Design review of a minibinder against Streptomyces RibD

The target is the riboflavin biosynthesis protein RibD from Streptomyces.

Target sequence: MRIRARLSMSADGYVTTPNGWPALTADPAFVSGESHGIREFLADCEAALMGRTTFEPALNNTRWPWPDLDVFVLGSHRPEGTPDHVTTDSDPVRLLEKIRAANKGGDVHLVGGPRTIGTFHALGALDRLELVVLPLLFGAGTRLTPALDADTGLTFRSQRALPGGSVEIVYSCEGSRADLPGRPASQR

Starting binder sequence: GKELDELAKEYKKLKKEYDEVADKHDSGEDVSPARIRALLKRMSKYLGAAQFQLMVADSLGDYDPDEVKKVNKRHKEMMAKAQKLQRILQ

All structures and effects on binding described here come from computation, not from experiment.

The binder bearing asparagine in place of Ser59 is predicted to engage the target more tightly than the starting design does, and it becomes the incumbent. From helix 2, both side chains hydrogen bond to the backbone of target Pro65. Binder Asn72 also settles against target Phe30, but the contacts do not clearly explain the gain.

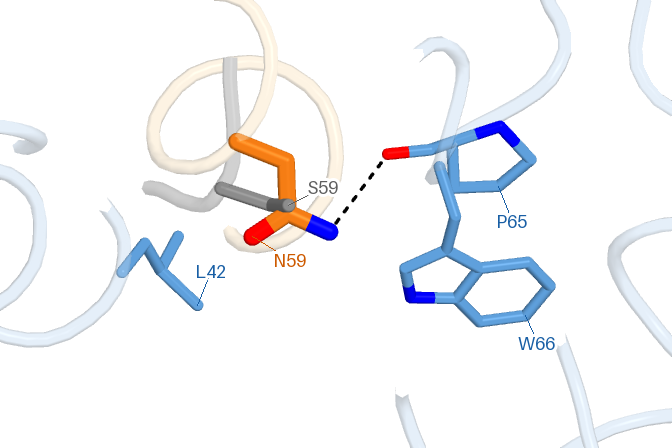
Asparagine (orange) in place of Ser59 (gray), with target Leu42, Pro65 and Trp66 in blue. These views use one predicted model apiece and draw its polar contacts as dashes; the description keeps to bonds found in a majority of the models.

Modelled binding by the variant with arginine in place of Val68 trails that of the incumbent. The helix 3 valine rests on target Ser32, while arginine extends to Gly33 and brings its positive charge close to target Arg39. That repulsion, along with the loss of binder Asn59's hydrogen bond, probably outweighs the contacts gained elsewhere. Valine stays.

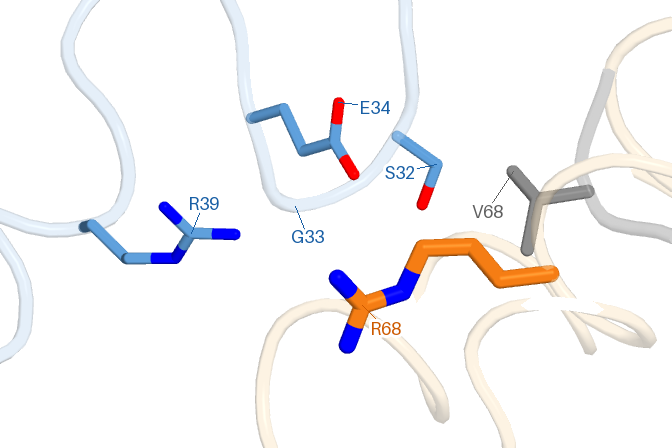
Arginine in place of Val68, with target Ser32, Gly33, Glu34 and Arg39.

The next step combines lysine in place of Glu3, lysine in place of Leu47 and valine in place of Ala57. Versus the incumbent, this variant is predicted to be much the weaker binder, and it is dropped. Beforehand, Glu3 hydrogen bonds to target Thr62, Leu47 lies against target Trp21, and Ala57 grazes target Ser32. The variant cannot be placed reliably on the target. A charge at the hydrophobic Trp21 contact may be costly, but no single mutation can be blamed.

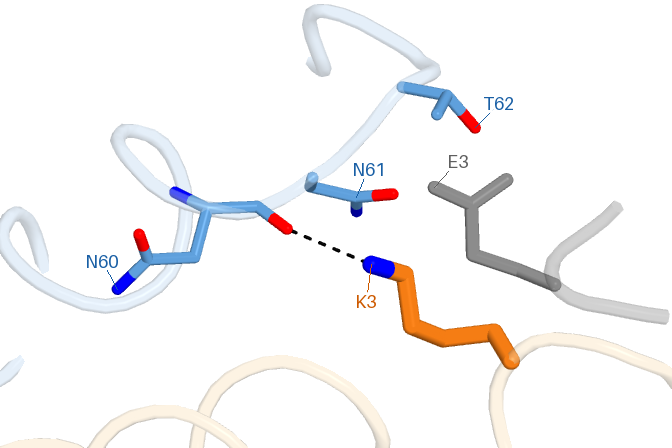
Lysine in place of Glu3, with target Asn60, Asn61 and Thr62.

With phenylalanine in place of Glu3, leucine in place of Gln51 and arginine in place of Gln83, predicted binding deteriorates sharply, and none of the three is kept. In the incumbent, Gln51 leans on target Pro22 and Thr25, and Gln83 only just reaches target Asn19. Phenylalanine cannot make Glu3's side-chain hydrogen bonds, but with no dependable model of the new complex, the cause remains open.

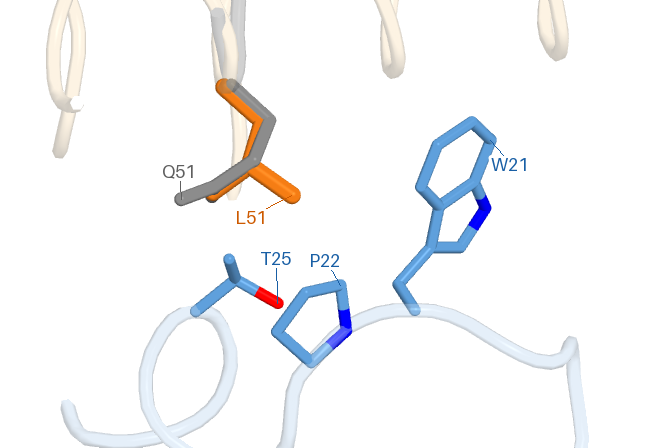
Leucine in place of Gln51, overlaid on the earlier design's pose, with target Trp21, Pro22 and Thr25.

Were the binder to take on lysine in place of its own Pro65, the expected result would be little change in binding. This helix 3 proline has no lasting contact with the target, whereas lysine meets target Val31 and forms a salt bridge with Glu34. Binder Asn72 meanwhile leaves target Phe30. A salt bridge at the rim of an interface competes with water, which may be why it adds so little. Proline is retained.

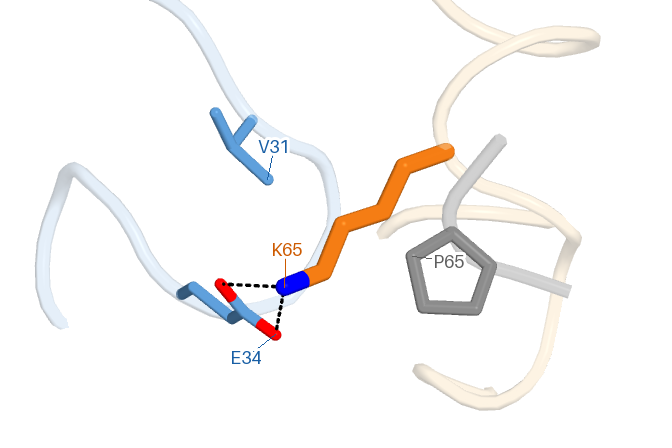
Lysine in place of binder Pro65, with target Val31 and Glu34.

The binder bearing glutamate in place of Lys2 is computed to engage the target about as tightly as the incumbent does. Either residue, at the start of helix 1, merely brushes target Thr62, so charge here seems unimportant. Binder Asn72 again comes away from target Phe30 at no evident cost. The mutation is not carried forward.

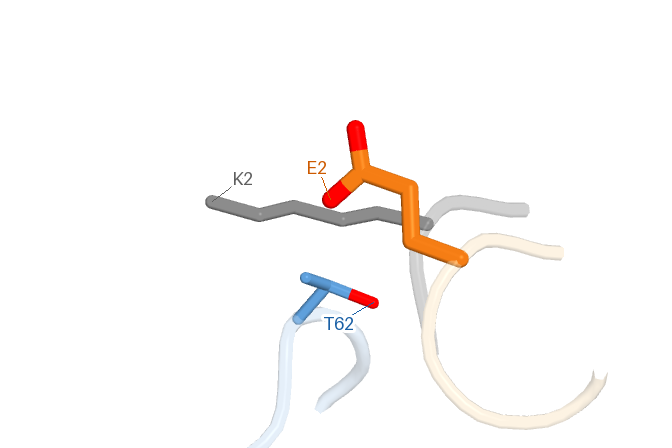
Glutamate in place of Lys2, with target Thr62.

Predicted binding with histidine in place of Ala57 falls short of the incumbent's, so alanine stays. The larger helix 2 side chain makes fuller contact with target Ser32, but binder Val68 loses its hold on that same serine. The ring appears to displace an existing contact without improving on it.

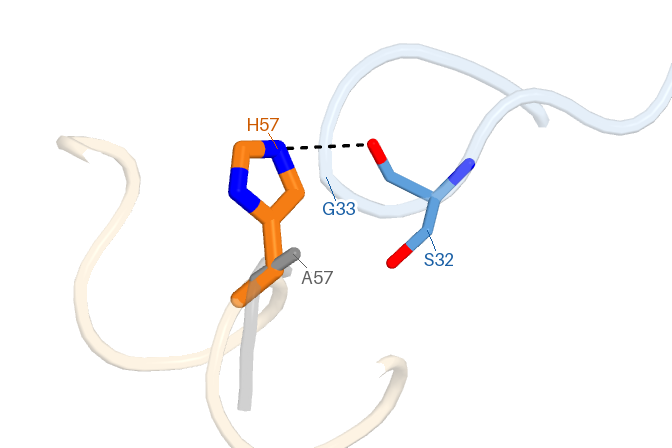
Histidine in place of Ala57, with target Ser32 and Gly33.

Versus the incumbent, the variant with methionine in place of Glu3 is predicted to be the weaker binder, and it is set aside. From helix 1, glutamate sits against target Asn61 and Thr62 and hydrogen bonds to both the backbone and the side chain of the threonine. Methionine only skims these residues, which suggests that this polar stretch needs a hydrogen-bonding partner.

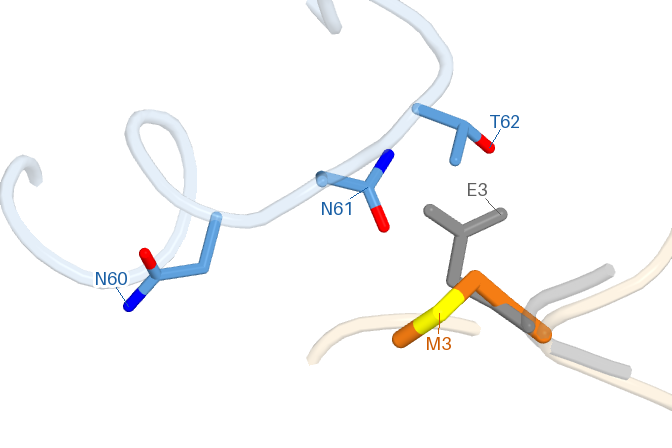
Methionine in place of Glu3, with target Asn60, Asn61 and Thr62.

For the variant with glutamate in place of Asp62, modelled binding deteriorates greatly. Aspartate, in the loop between helices 2 and 3, forms a salt bridge with target Arg63. Glutamate has the same charge and is one methylene longer, yet it makes only glancing contact with target Arg63 and Ser32. The bridge seems to depend on exact placement of the carboxylate, and aspartate is kept.

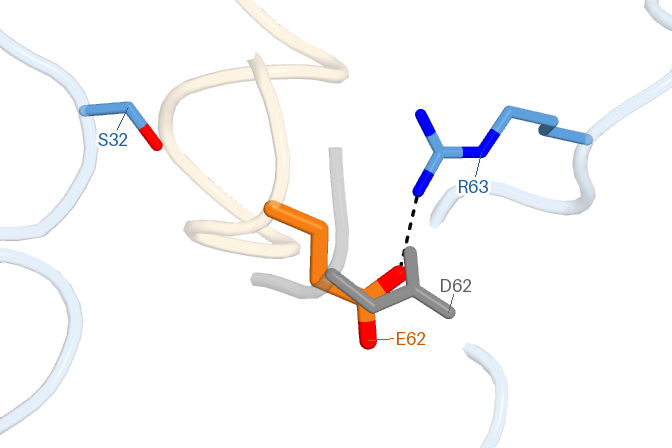
Glutamate in place of Asp62, with target Ser32 and Arg63.

Were the binder to take on tyrosine in place of Asp62, the predicted result would be a large loss of binding. No trustworthy bound arrangement emerges, so the new contacts are unknown. A bulky, neutral ring cannot form the salt bridge to target Arg63, which is the likely reason. The incumbent stands.

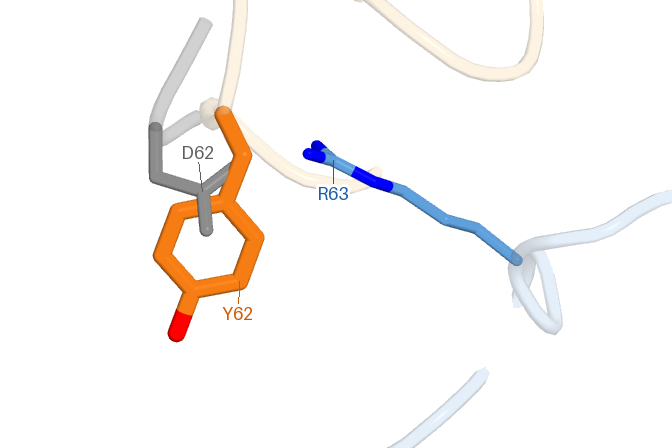
Tyrosine in place of Asp62, with target Arg63.

The binder bearing phenylalanine in place of His75 is expected to engage the target about as tightly as the incumbent does. The helix 3 histidine contacts target Thr25, and phenylalanine keeps that contact while adding Trp21. Either flat ring apparently fills the space adequately, and histidine remains.

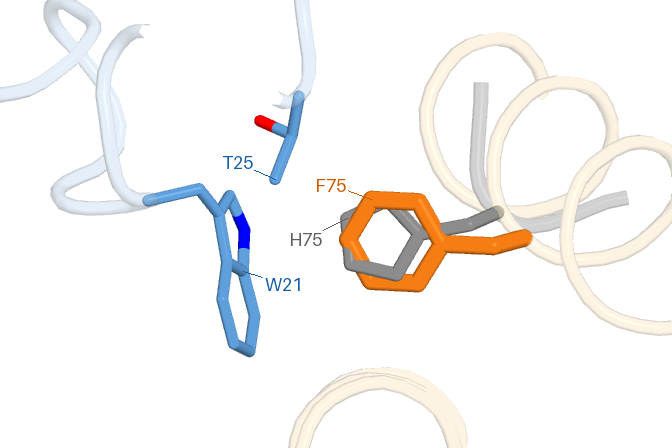
Phenylalanine in place of His75, with target Trp21 and Thr25.

Computed binding with lysine in place of Gln86 resembles that of the incumbent. Near the end of helix 3, both side chains lie at the limit of contact with target Asn19. A new hydrogen bond from binder Asn72 to the backbone of target Asp27 brings no clear benefit, and the mutation is left behind.

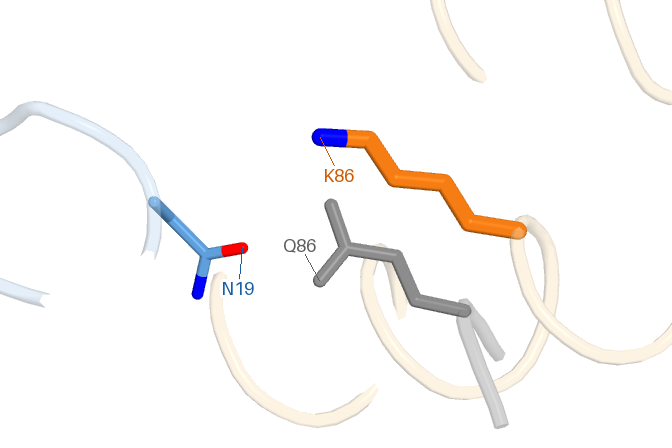
Lysine in place of Gln86, with target Asn19.

Another step brings together asparagine in place of Ser44, alanine in place of Gln51 and serine in place of Gln83. Versus the incumbent, this variant is predicted to be the stronger binder, and all three mutations are carried forward. Position 44 stays at the fringe of target Trp21. Ala51 gives up most of glutamine's contact with target Pro22 and Thr25, while Ser83 gains a hydrogen bond to target Asn19.

Elsewhere, binder Leu54 now meets target Thr25, binder Asn59 meets target Leu42, and binder Asn72 trades target Phe30 for a hydrogen bond to the Asp27 backbone. Smaller side chains may let helices 2 and 3 seat more closely, although the credit cannot be divided among the mutations.

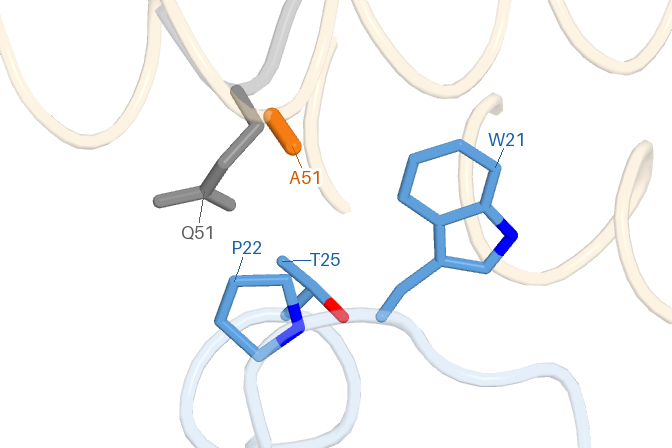
Alanine in place of Gln51, with target Trp21, Pro22 and Thr25.

With lysine in place of Glu3 as the only mutation, predicted binding persists essentially unchanged. Lysine loses the hydrogen bonds to target Thr62, but it stays against Asn61 and bonds to the backbone of target Asn60. This substitute bond, which methionine could not offer, may explain why reversing the charge is tolerated. The incumbent keeps glutamate.

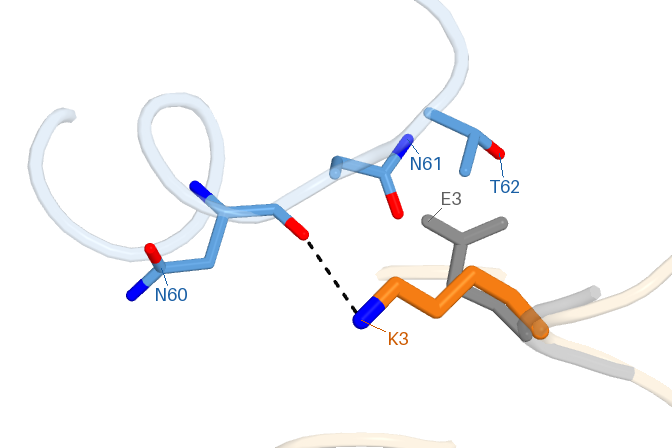
Lysine in place of Glu3, with target Asn60, Asn61 and Thr62.

Giving the binder arginine in place of Lys76 results in a predicted improvement in binding, and this variant becomes the incumbent. The helix 3 lysine scarcely reaches target Ala26, whereas arginine lies against both Ala26 and Pro28. Binder Asn72 gains a hydrogen bond to the backbone of target Thr25, and the backbone of binder Met79 gains one to target Asn19. Since the charge is the same, the benefit probably comes from arginine's longer reach and broad, flat end.

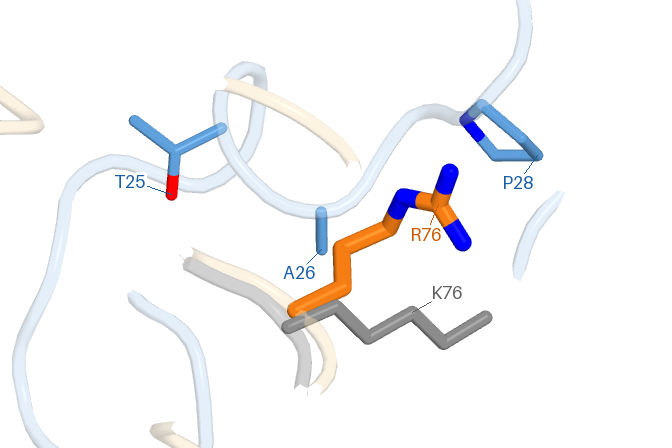
Arginine in place of Lys76, with target Thr25, Ala26 and Pro28.

The binder bearing tyrosine in place of Leu60 is modelled as engaging the target about as tightly as the incumbent does. Both residues, at the end of helix 2, rest on target Arg63 and Pro67. Tyrosine adds a hydrogen bond to the backbone of target Trp64, but the bond from its own backbone to target Arg39 is lost. The two effects may cancel, and leucine stays.

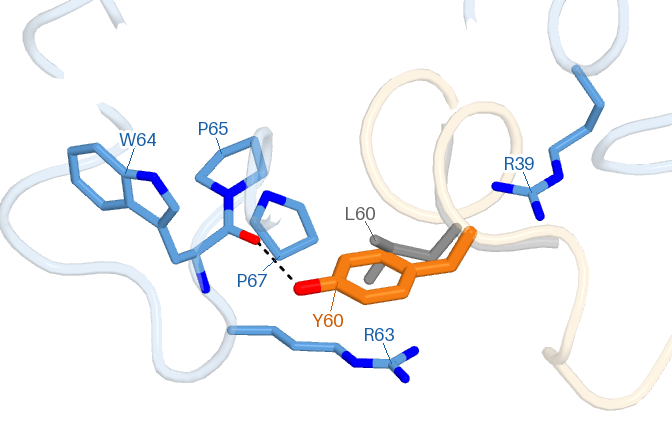
Tyrosine in place of Leu60, with target Arg39, Arg63, Trp64 and Pro67.

Predicted binding by the variant with threonine in place of Asp58 trails that of the incumbent, so aspartate is retained. Threonine preserves the helix 2 contacts with target Phe30 and Ile38 but loses the hydrogen bond to the backbone of Gly33. Binder Met79 also loses its bond to target Asn19. A carboxylate is a good acceptor for a backbone amide, and filling the space alone seems insufficient.

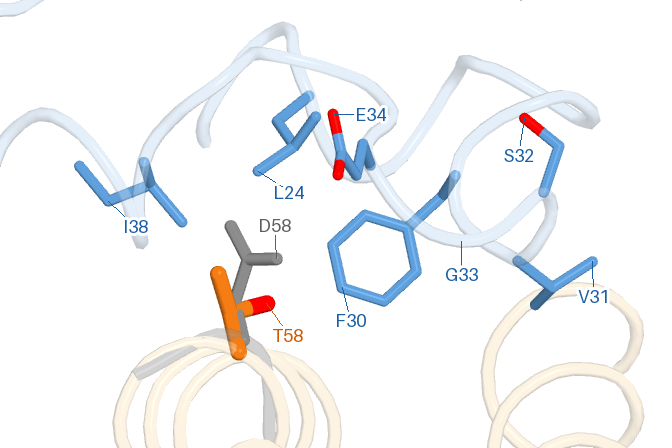
Threonine in place of Asp58, with target Phe30, Ser32, Gly33 and Ile38.

Versus the incumbent, the variant with phenylalanine in place of Tyr63 is expected to be about as good a binder. Either ring in this binder loop lies against target Arg63, so the hydroxyl appears dispensable. Tyrosine is kept.

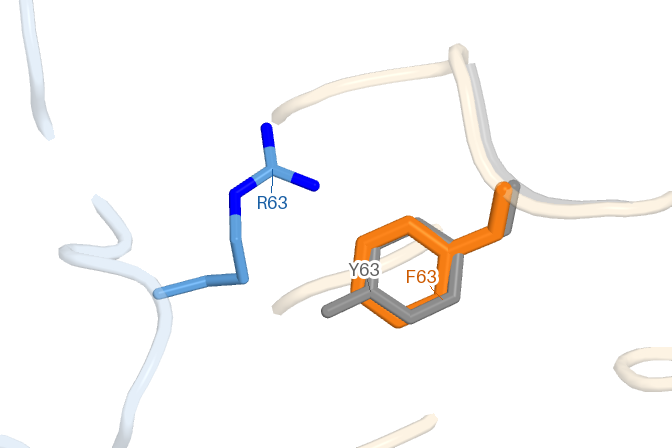
Phenylalanine in place of binder Tyr63, with target Arg63.

The best design overall differs from the start by Asn44, Ala51, Asn59, Arg76 and Ser83. It is predicted to bind far better than the starting design, and its interface is modelled with confidence.

Best binder sequence: GKELDELAKEYKKLKKEYDEVADKHDSGEDVSPARIRALLKRMNKYLGAAAFQLMVADNLGDYDPDEVKKVNKRHREMMAKASKLQRILQ

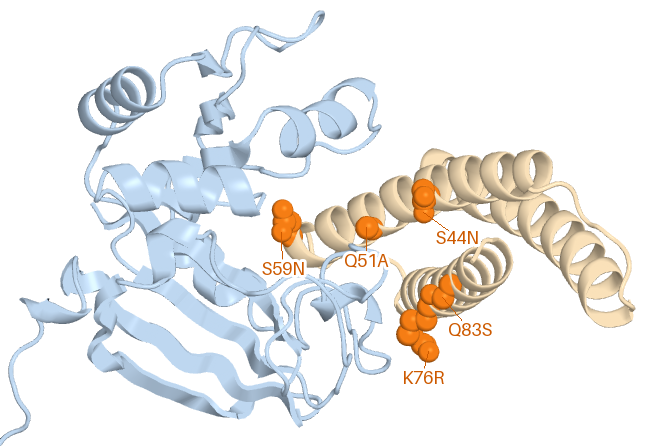
The whole final complex, with the target in pale blue, the binder in pale orange and the side chains that differ from the start as orange spheres.

The predictions favor a binder that combines hydrophobic packing with short, precisely placed polar groups. On helix 2, Phe52, Met55 and Val56 gather around target Pro65, and Leu54 covers target Thr25 and Phe30. Binder Leu47, His75 and Met79 flank target Trp21. The case for most of this packing rests on the modelled structure alone. Single mutations give firmer support to aspartate at 62 for target Arg63, aspartate at 58 for the target Gly33 backbone, asparagine at 59 beside target Pro65, and arginine at 76 across target Ala26 and Pro28. Position 3 does best with a side chain that can hydrogen bond to the target between Asn60 and Thr62. Binder Asn44, Ala51 and Ser83 are favored as a set.

The predictions leave some freedom at binder positions 2, 65 and 86, and accept the aromatic replacements tried at 60, 63 and 75. They argue against lengthening or neutralizing Asp62, removing the carboxylate at 58, and putting a bulky residue at 57, a nonpolar one at 3, or a positive one at 68 near target Arg39.